# Nanobody mutations against molybdopterin synthase sulfur carrier subunit

The target is the bacterial molybdopterin synthase sulfur carrier subunit.

Target sequence: MKQIKMLYFAKLKEETGVDSETVSTSAHTAANLYDELRDRYLFSLDSSVTQVAINEEFATMNTELTDGDQVVFIPPVAGG

Starting nanobody, numbered sequentially: EVQLVESGGGLVQAGGSLRLSCVASGISIRNDILAWYRQPPGNERDWVATIVKRSINYADSVKGRFTVSRDNAKNTLYLQMNSLEPEDTATYYCWDIRYDIWGQGTLVTVSS

Backbone model:
Amino acid sequence: MKQIKMLYFAKLKEETGVDSETVSTSAHTAANLYDELRDRYLFSLDSSVTQVAINEEFATMNTELTDGDQVVFIPPVAGG
Amino acid sequence: EVQLVESGGGLVQAGGSLRLSCVASGISIRNDILAWYRQPPGNERDWVATIVKRSINYADSVKGRFTVSRDNAKNTLYLQMNSLEPEDTATYYCWDIRYDIWGQGTLVTVSS
Repeated sequence: MKQIKMLYFAKLKEETGVDSETVSTSAHTAANLYDELRDRYLFSLDSSVTQVAINEEFATMNTELTDGDQVVFIPPVAGG
Repeated sequence: EVQLVESGGGLVQAGGSLRLSCVASGISIRNDILAWYRQPPGNERDWVATIVKRSINYADSVKGRFTVSRDNAKNTLYLQMNSLEPEDTATYYCWDIRYDIWGQGTLVTVSS
């Protein structure tokens, strides 16, 4: 099990109801973690339209997670 | 009051350059995730680029032509636009993800 520090912004902050949390997960990749959280919180947006930053650097959804990583998912903003 | 204000837009010939500014007030942008979006006339907002600290992602349509930078001392986000094309015509907006706020936009018109 990995401990991942999640930071939530914009739509994802609204959908989770929190600014941050530490998640215990067996997810292998960022995409796996996104899908786990999407199932838990019912995120409206698919991982395919969402960007990810790990430890303050852009990564891909295929990036493997390491214990202690800080992860931010950055959803697109549909027209205003 | 937290505010973002874009400036630097205008009319430019194809192949030209412009530098847009997004000045923040009421907050520090030092560690924020910030983005540029644009809205072409009669269309939805399109993503242009996002900066996370010093790491930057660009939309394919602007990669190699546009450069994002941040000046923490001036509390300002920049978009340097080179080799402009008519399809770059749009109102450009900056967005701060932490506060989920937008500027009012600055219009860029690229003539052929």

All structures and outcomes here come from computed predictions of the interface, not from measurements.

## T50V

Binder T50, in CDR2, packs against target F58. With valine there, the variant is predicted to bind more weakly. V50 keeps F58 and adds target I74, so the missing hydroxyl may matter more than the extra packing.

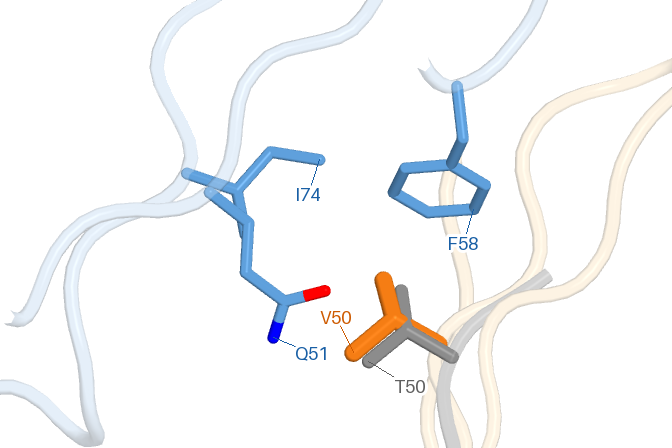
T50V beside target Q51, F58 and I74, with the old side chain gray, the new one orange and target residues blue. Dashes in these pictures mark polar contacts in a single prediction; the text follows the consensus of the predictions, so the two can differ.

## I33L, K53S, N57Y, I97F

I33 in CDR1 contacts target V72 and I74, and I97 in CDR3 contacts target F9. In CDR2, K53 forms a salt bridge with target E56, while N57 hydrogen-bonds to target Q51 and rests on F58. The variant is far inferior by the score. It has no reliable pose, and no single mutation can be blamed.

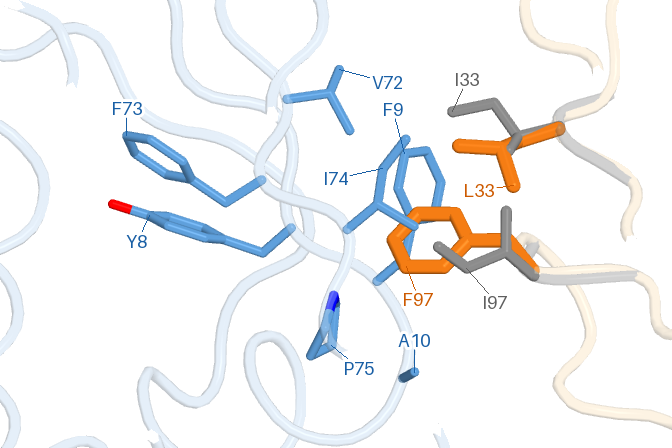
I97F and I33L, laid onto the earlier pose, near target F9, V72 and I74.

## V52I, K53R, W95Q, R98I

V52 lies against target A53, E56 and F58, and K53 pairs with E56. In CDR3, W95 covers target A10 and V77, and R98 meets F9. A much weaker binder is expected. I52, R53 and I98 keep their partners, but Q95 only grazes V77. That lost packing may contribute, though it is not tested alone.

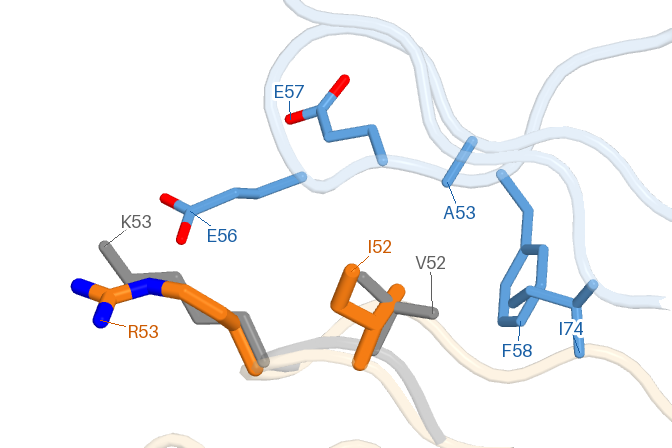
V52I and K53R beside target A53, E56 and F58.

## I51P

I51 in CDR2 only brushes target F58. Proline here is predicted to bind far more weakly, and no dependable pose emerges. It probably distorts the backbone that positions neighboring T50 and V52.

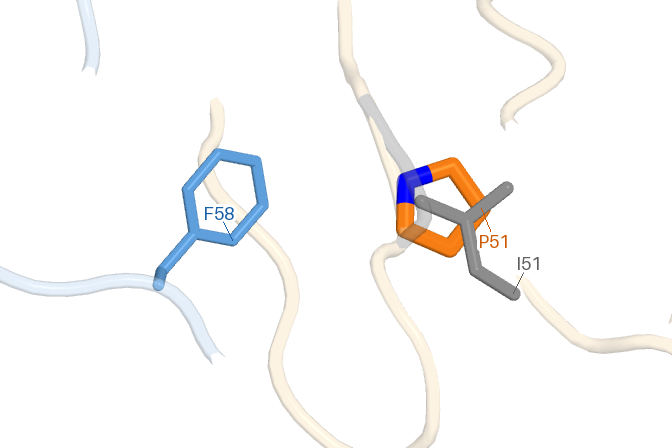
I51P near target F58.

## V52G, K53H, N57L, W95Y

These mutations replace the side chains meeting target A53 and F58 (V52), E56 (K53), Q51 (N57), and A10 and V77 (W95). By the score, the result is greatly inferior. Its pose is uncertain; glycine removes packing and leucine cannot make the side-chain hydrogen bond, but their effects cannot be separated.

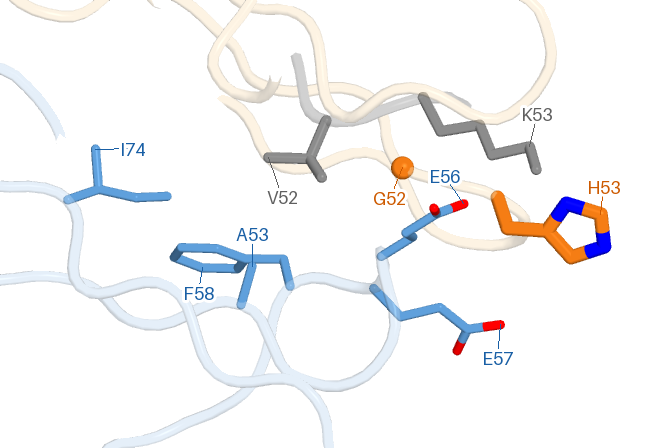
V52G and K53H near target A53, E56 and F58.

## V52I, K53S, W95V, D100E

V52 and K53 both meet target E56, V52 also reaching A53 and F58. W95 covers target A10 and V77, and D100 in CDR3 sits near the like-charged target E14. This variant is predicted to bind more tightly and becomes the working design.

I52 packs on A53 and F58, S53 touches E56 without a salt bridge, and V95 scarcely reaches V77. E100 picks up A10 while remaining near E14. Binder I97 moves from F9 to V77, and framework W102 gains packing and a hydrogen bond to the backbone of target A78. Neighbors may thus take over for W95, though no one mutation can be credited.

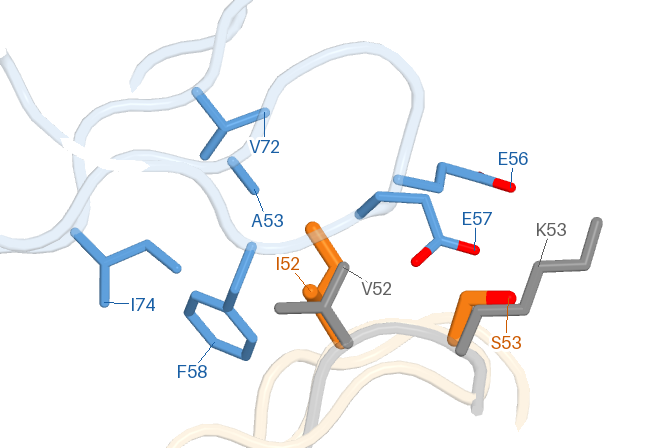
V52I and K53S beside target A53, E56 and F58.

## T50L, S53Y, N57F, E100Y

In the working design, T50 and N57 both hydrogen-bond to target Q51 and pack on F58. S53 touches target E56, and E100 meets A10 near E14. The variant is expected to be a far weaker binder. It cannot be placed confidently, perhaps because of the added bulk or the removal of Q51's polar partners.

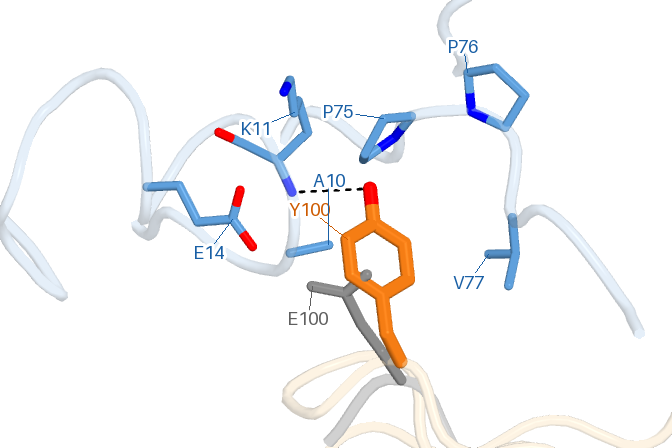
E100Y near target A10, K11 and E14.

## R98F

R98 rests against target F9. Phenylalanine in its place is inferior by the score. F98 still packs on F9, so the contacts do not explain the drop.

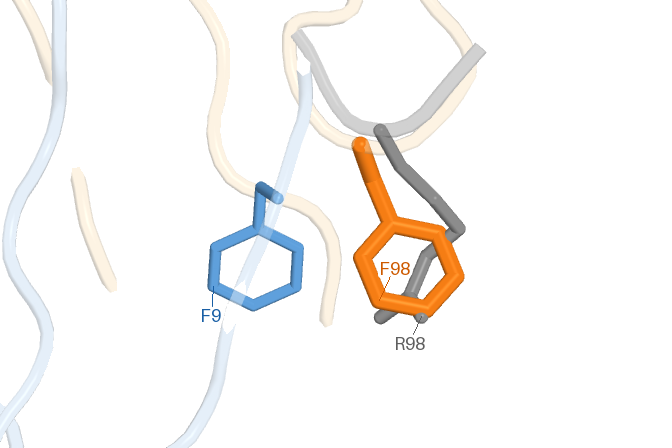
R98F beside target F9.

## I51L, I56N, N57A, R98N

I51 and I56 graze target F58, N57 bonds to target Q51, and R98 meets F9. Together, the mutations are predicted to weaken binding greatly. A57 keeps F58 but loses the Q51 bond, L51 has no consistent contact, and N56 and N98 keep the old partners. Framework Y37 also loses its hydrogen bond to the backbone of target V77. The missing bonds are plausible causes.

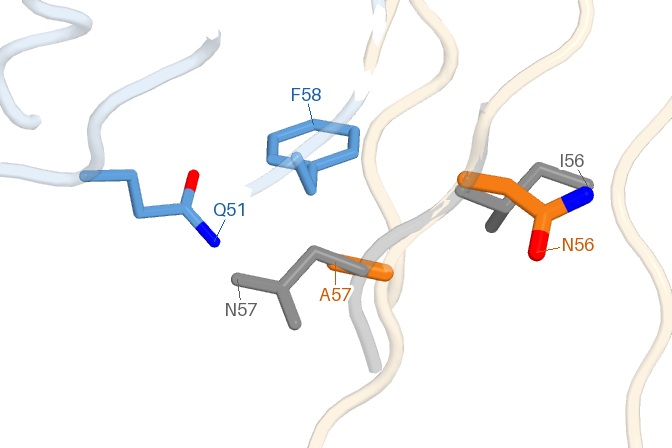
N57A and I56N near target Q51 and F58.

## S55F

S55 in CDR2 packs on target E57 and hydrogen-bonds to the backbone of F58. The phenylalanine variant is far inferior by the score. F55 spreads over target E56, E57 and F58, but that wider contact apparently cannot replace the lost bond.

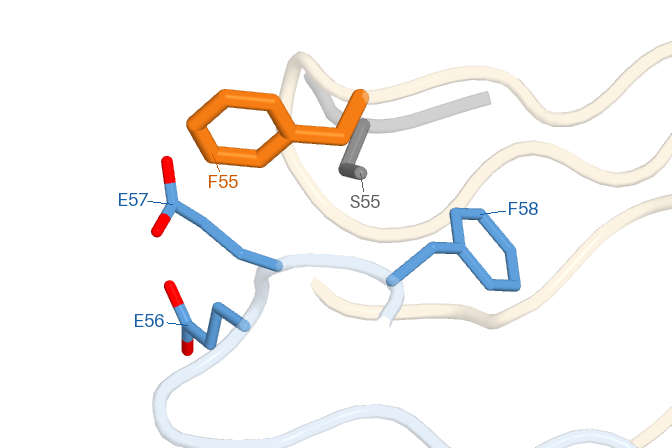
S55F beside target E56, E57 and F58.

## I52T, I56L, N57R, R98L

I52 packs on target A53 and F58, I56 skims F58, N57 bonds to Q51, and R98 touches F9. The variant is about level by the score, so the working design stays.

The pose shifts: T52 hydrogen-bonds to target E57, R57 keeps F58 without the Q51 bond, and L98 moves to target E56. Binder I33 leaves F9 and I74 for E56, and Y37 trades its backbone bond from V77 to P75. Gains and losses seem to cancel.

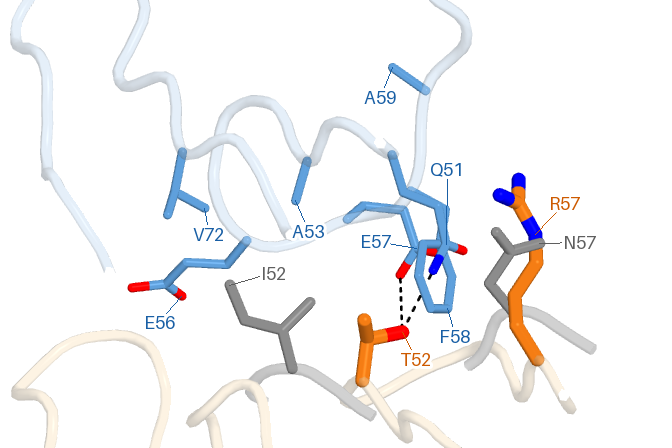
I52T and N57R near target Q51, A53, E57 and F58.

## S55K

Lysine replaces the serine that touches target E57 and bonds to the F58 backbone. A weaker binder is expected. K55 only packs on F58, forming no salt bridge with the nearby glutamates. The pose shifts, with binder I33 leaving F9 and I74 and Y37 again bonding to P75 instead of V77. Losing the serine's bond may let the binder slide.

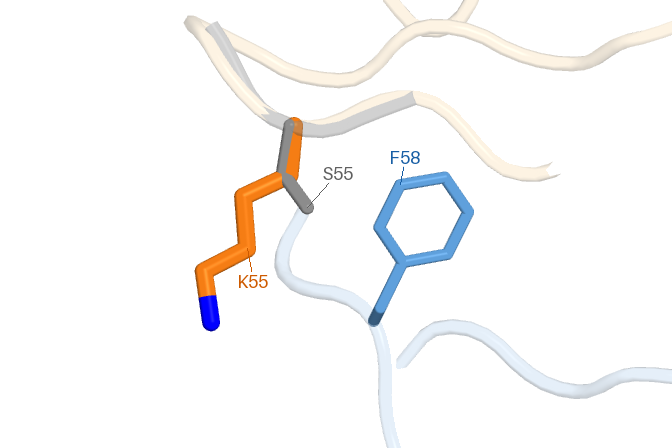
S55K near target F58, with the old binder laid onto the new pose.

## I52Q

I52 sits against target A53 and F58. With glutamine, the variant is predicted to bind more weakly. Q52 keeps only F58, and binder W102 loses its bond to target A78. A long polar side chain probably suits this nonpolar spot less well than a branched one.

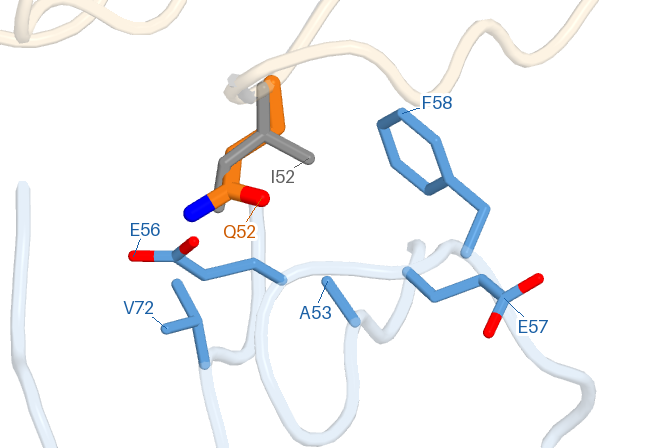
I52Q beside target A53 and F58.

## S55V

Valine takes the place of S55, the partner of target E57 and the F58 backbone. The score marks this variant as far inferior, and its pose is unresolved. Valine has no hydroxyl, which again suggests that the hydrogen bond matters.

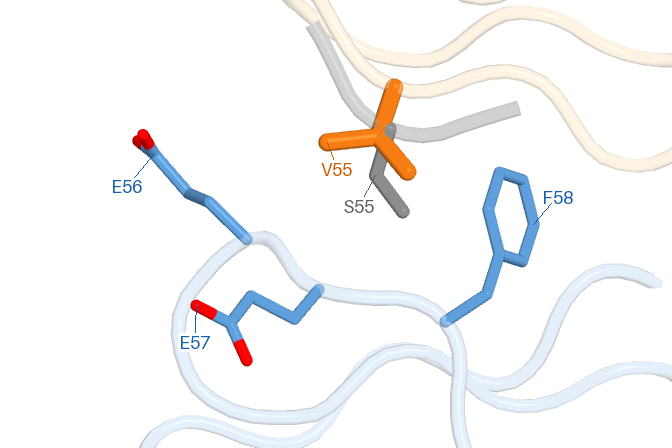
S55V near target E56, E57 and F58.

## R98N

R98, which packs on target F9, is now changed to asparagine alone. The variant is expected to be a stronger binder and becomes the working design. N98 keeps the same contact, leaving the gain unexplained; a smaller polar residue may fit better than arginine or phenylalanine. The earlier combination containing R98N therefore probably suffered from its other mutations.

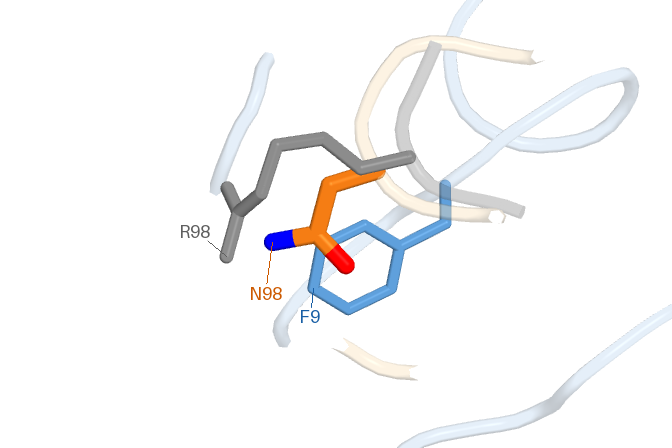
R98N beside target F9.

## S55A

Alanine removes just the hydroxyl of S55, which contacts target E57 and bonds to the F58 backbone. Much weaker binding is predicted. A55 only packs on F58, and binder Y37 loses its bond to target V77. Since even a smaller residue fares poorly, the hydroxyl, rather than size alone, is the likely requirement.

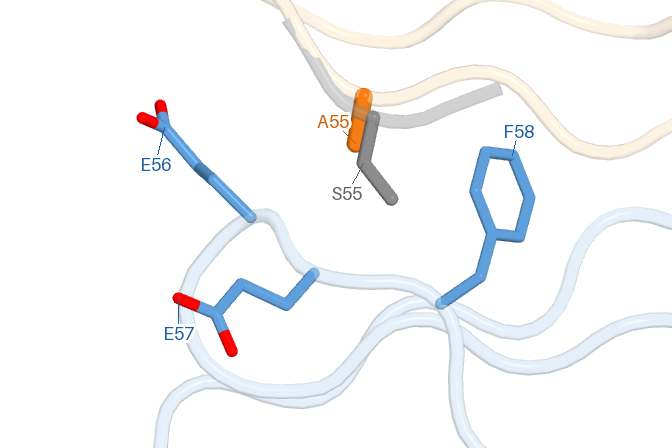
S55A near target E56, E57 and F58.

## I56N

Binder I56 makes only glancing contact with target F58. Asparagine here is inferior by the score. N56 still skims F58, but binder T50 loses its packing on target I74, suggesting that I56 helps hold CDR2 in position.

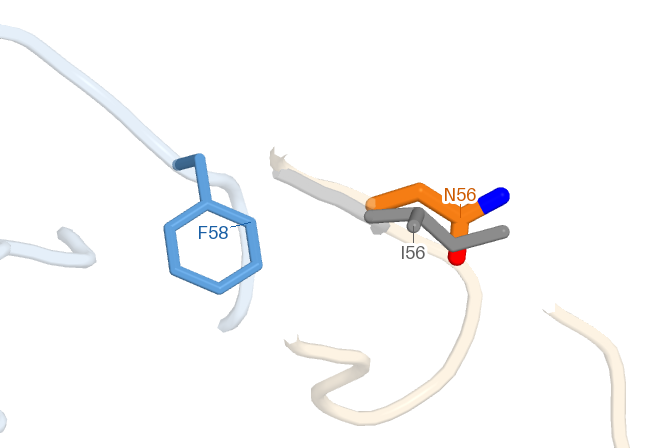
I56N near target F58.

## The final design

The best design carries V52I, K53S, W95V, R98N and D100E. It has a confidently modelled interface and is predicted to bind far more tightly than the starting nanobody.

Final sequence: EVQLVESGGGLVQAGGSLRLSCVASGISIRNDILAWYRQPPGNERDWVATIISRSINYADSVKGRFTVSRDNAKNTLYLQMNSLEPEDTATYYCVDINYEIWGQGTLVTVSS

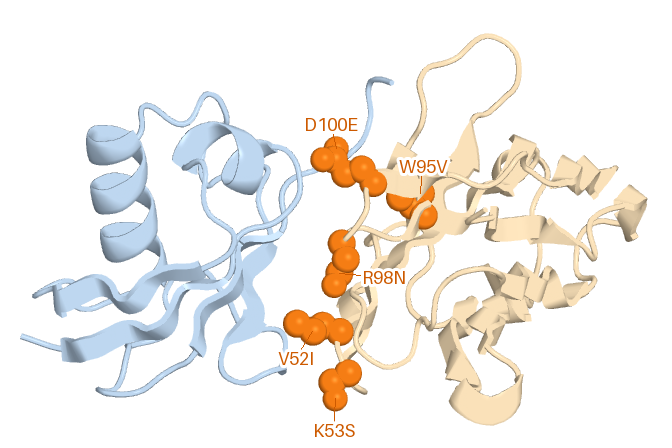
The final complex, with the target pale blue, the binder pale orange and the mutated side chains as orange spheres.

## What this target wants

The predictions favor a CDR2 that packs around target F58 while making specific hydrogen bonds. Serine at binder position 55, bonded to the F58 backbone, is the clearest preference, since every replacement tried is inferior. Polar T50 and N57 bond to target Q51, although N57 is only ever changed in combination. Branched, nonpolar I52 covers target A53 and F58, and the salt bridge from position 53 to target E56 appears dispensable.

Elsewhere, binder I33 meets target F9 and I74, and small, polar N98 is favored beside F9. Y37, I97 and W102 surround target V77, with Y37 bonding to its backbone. E100 packs on target A10 despite the like charge of E14.

The predictions disfavor removing the hydroxyl at 50 or 55, proline at 51, glutamine at 52, asparagine at 56 and phenylalanine at 98. Touching more target residues does not by itself improve the score, and positions that hardly touch the target can still matter.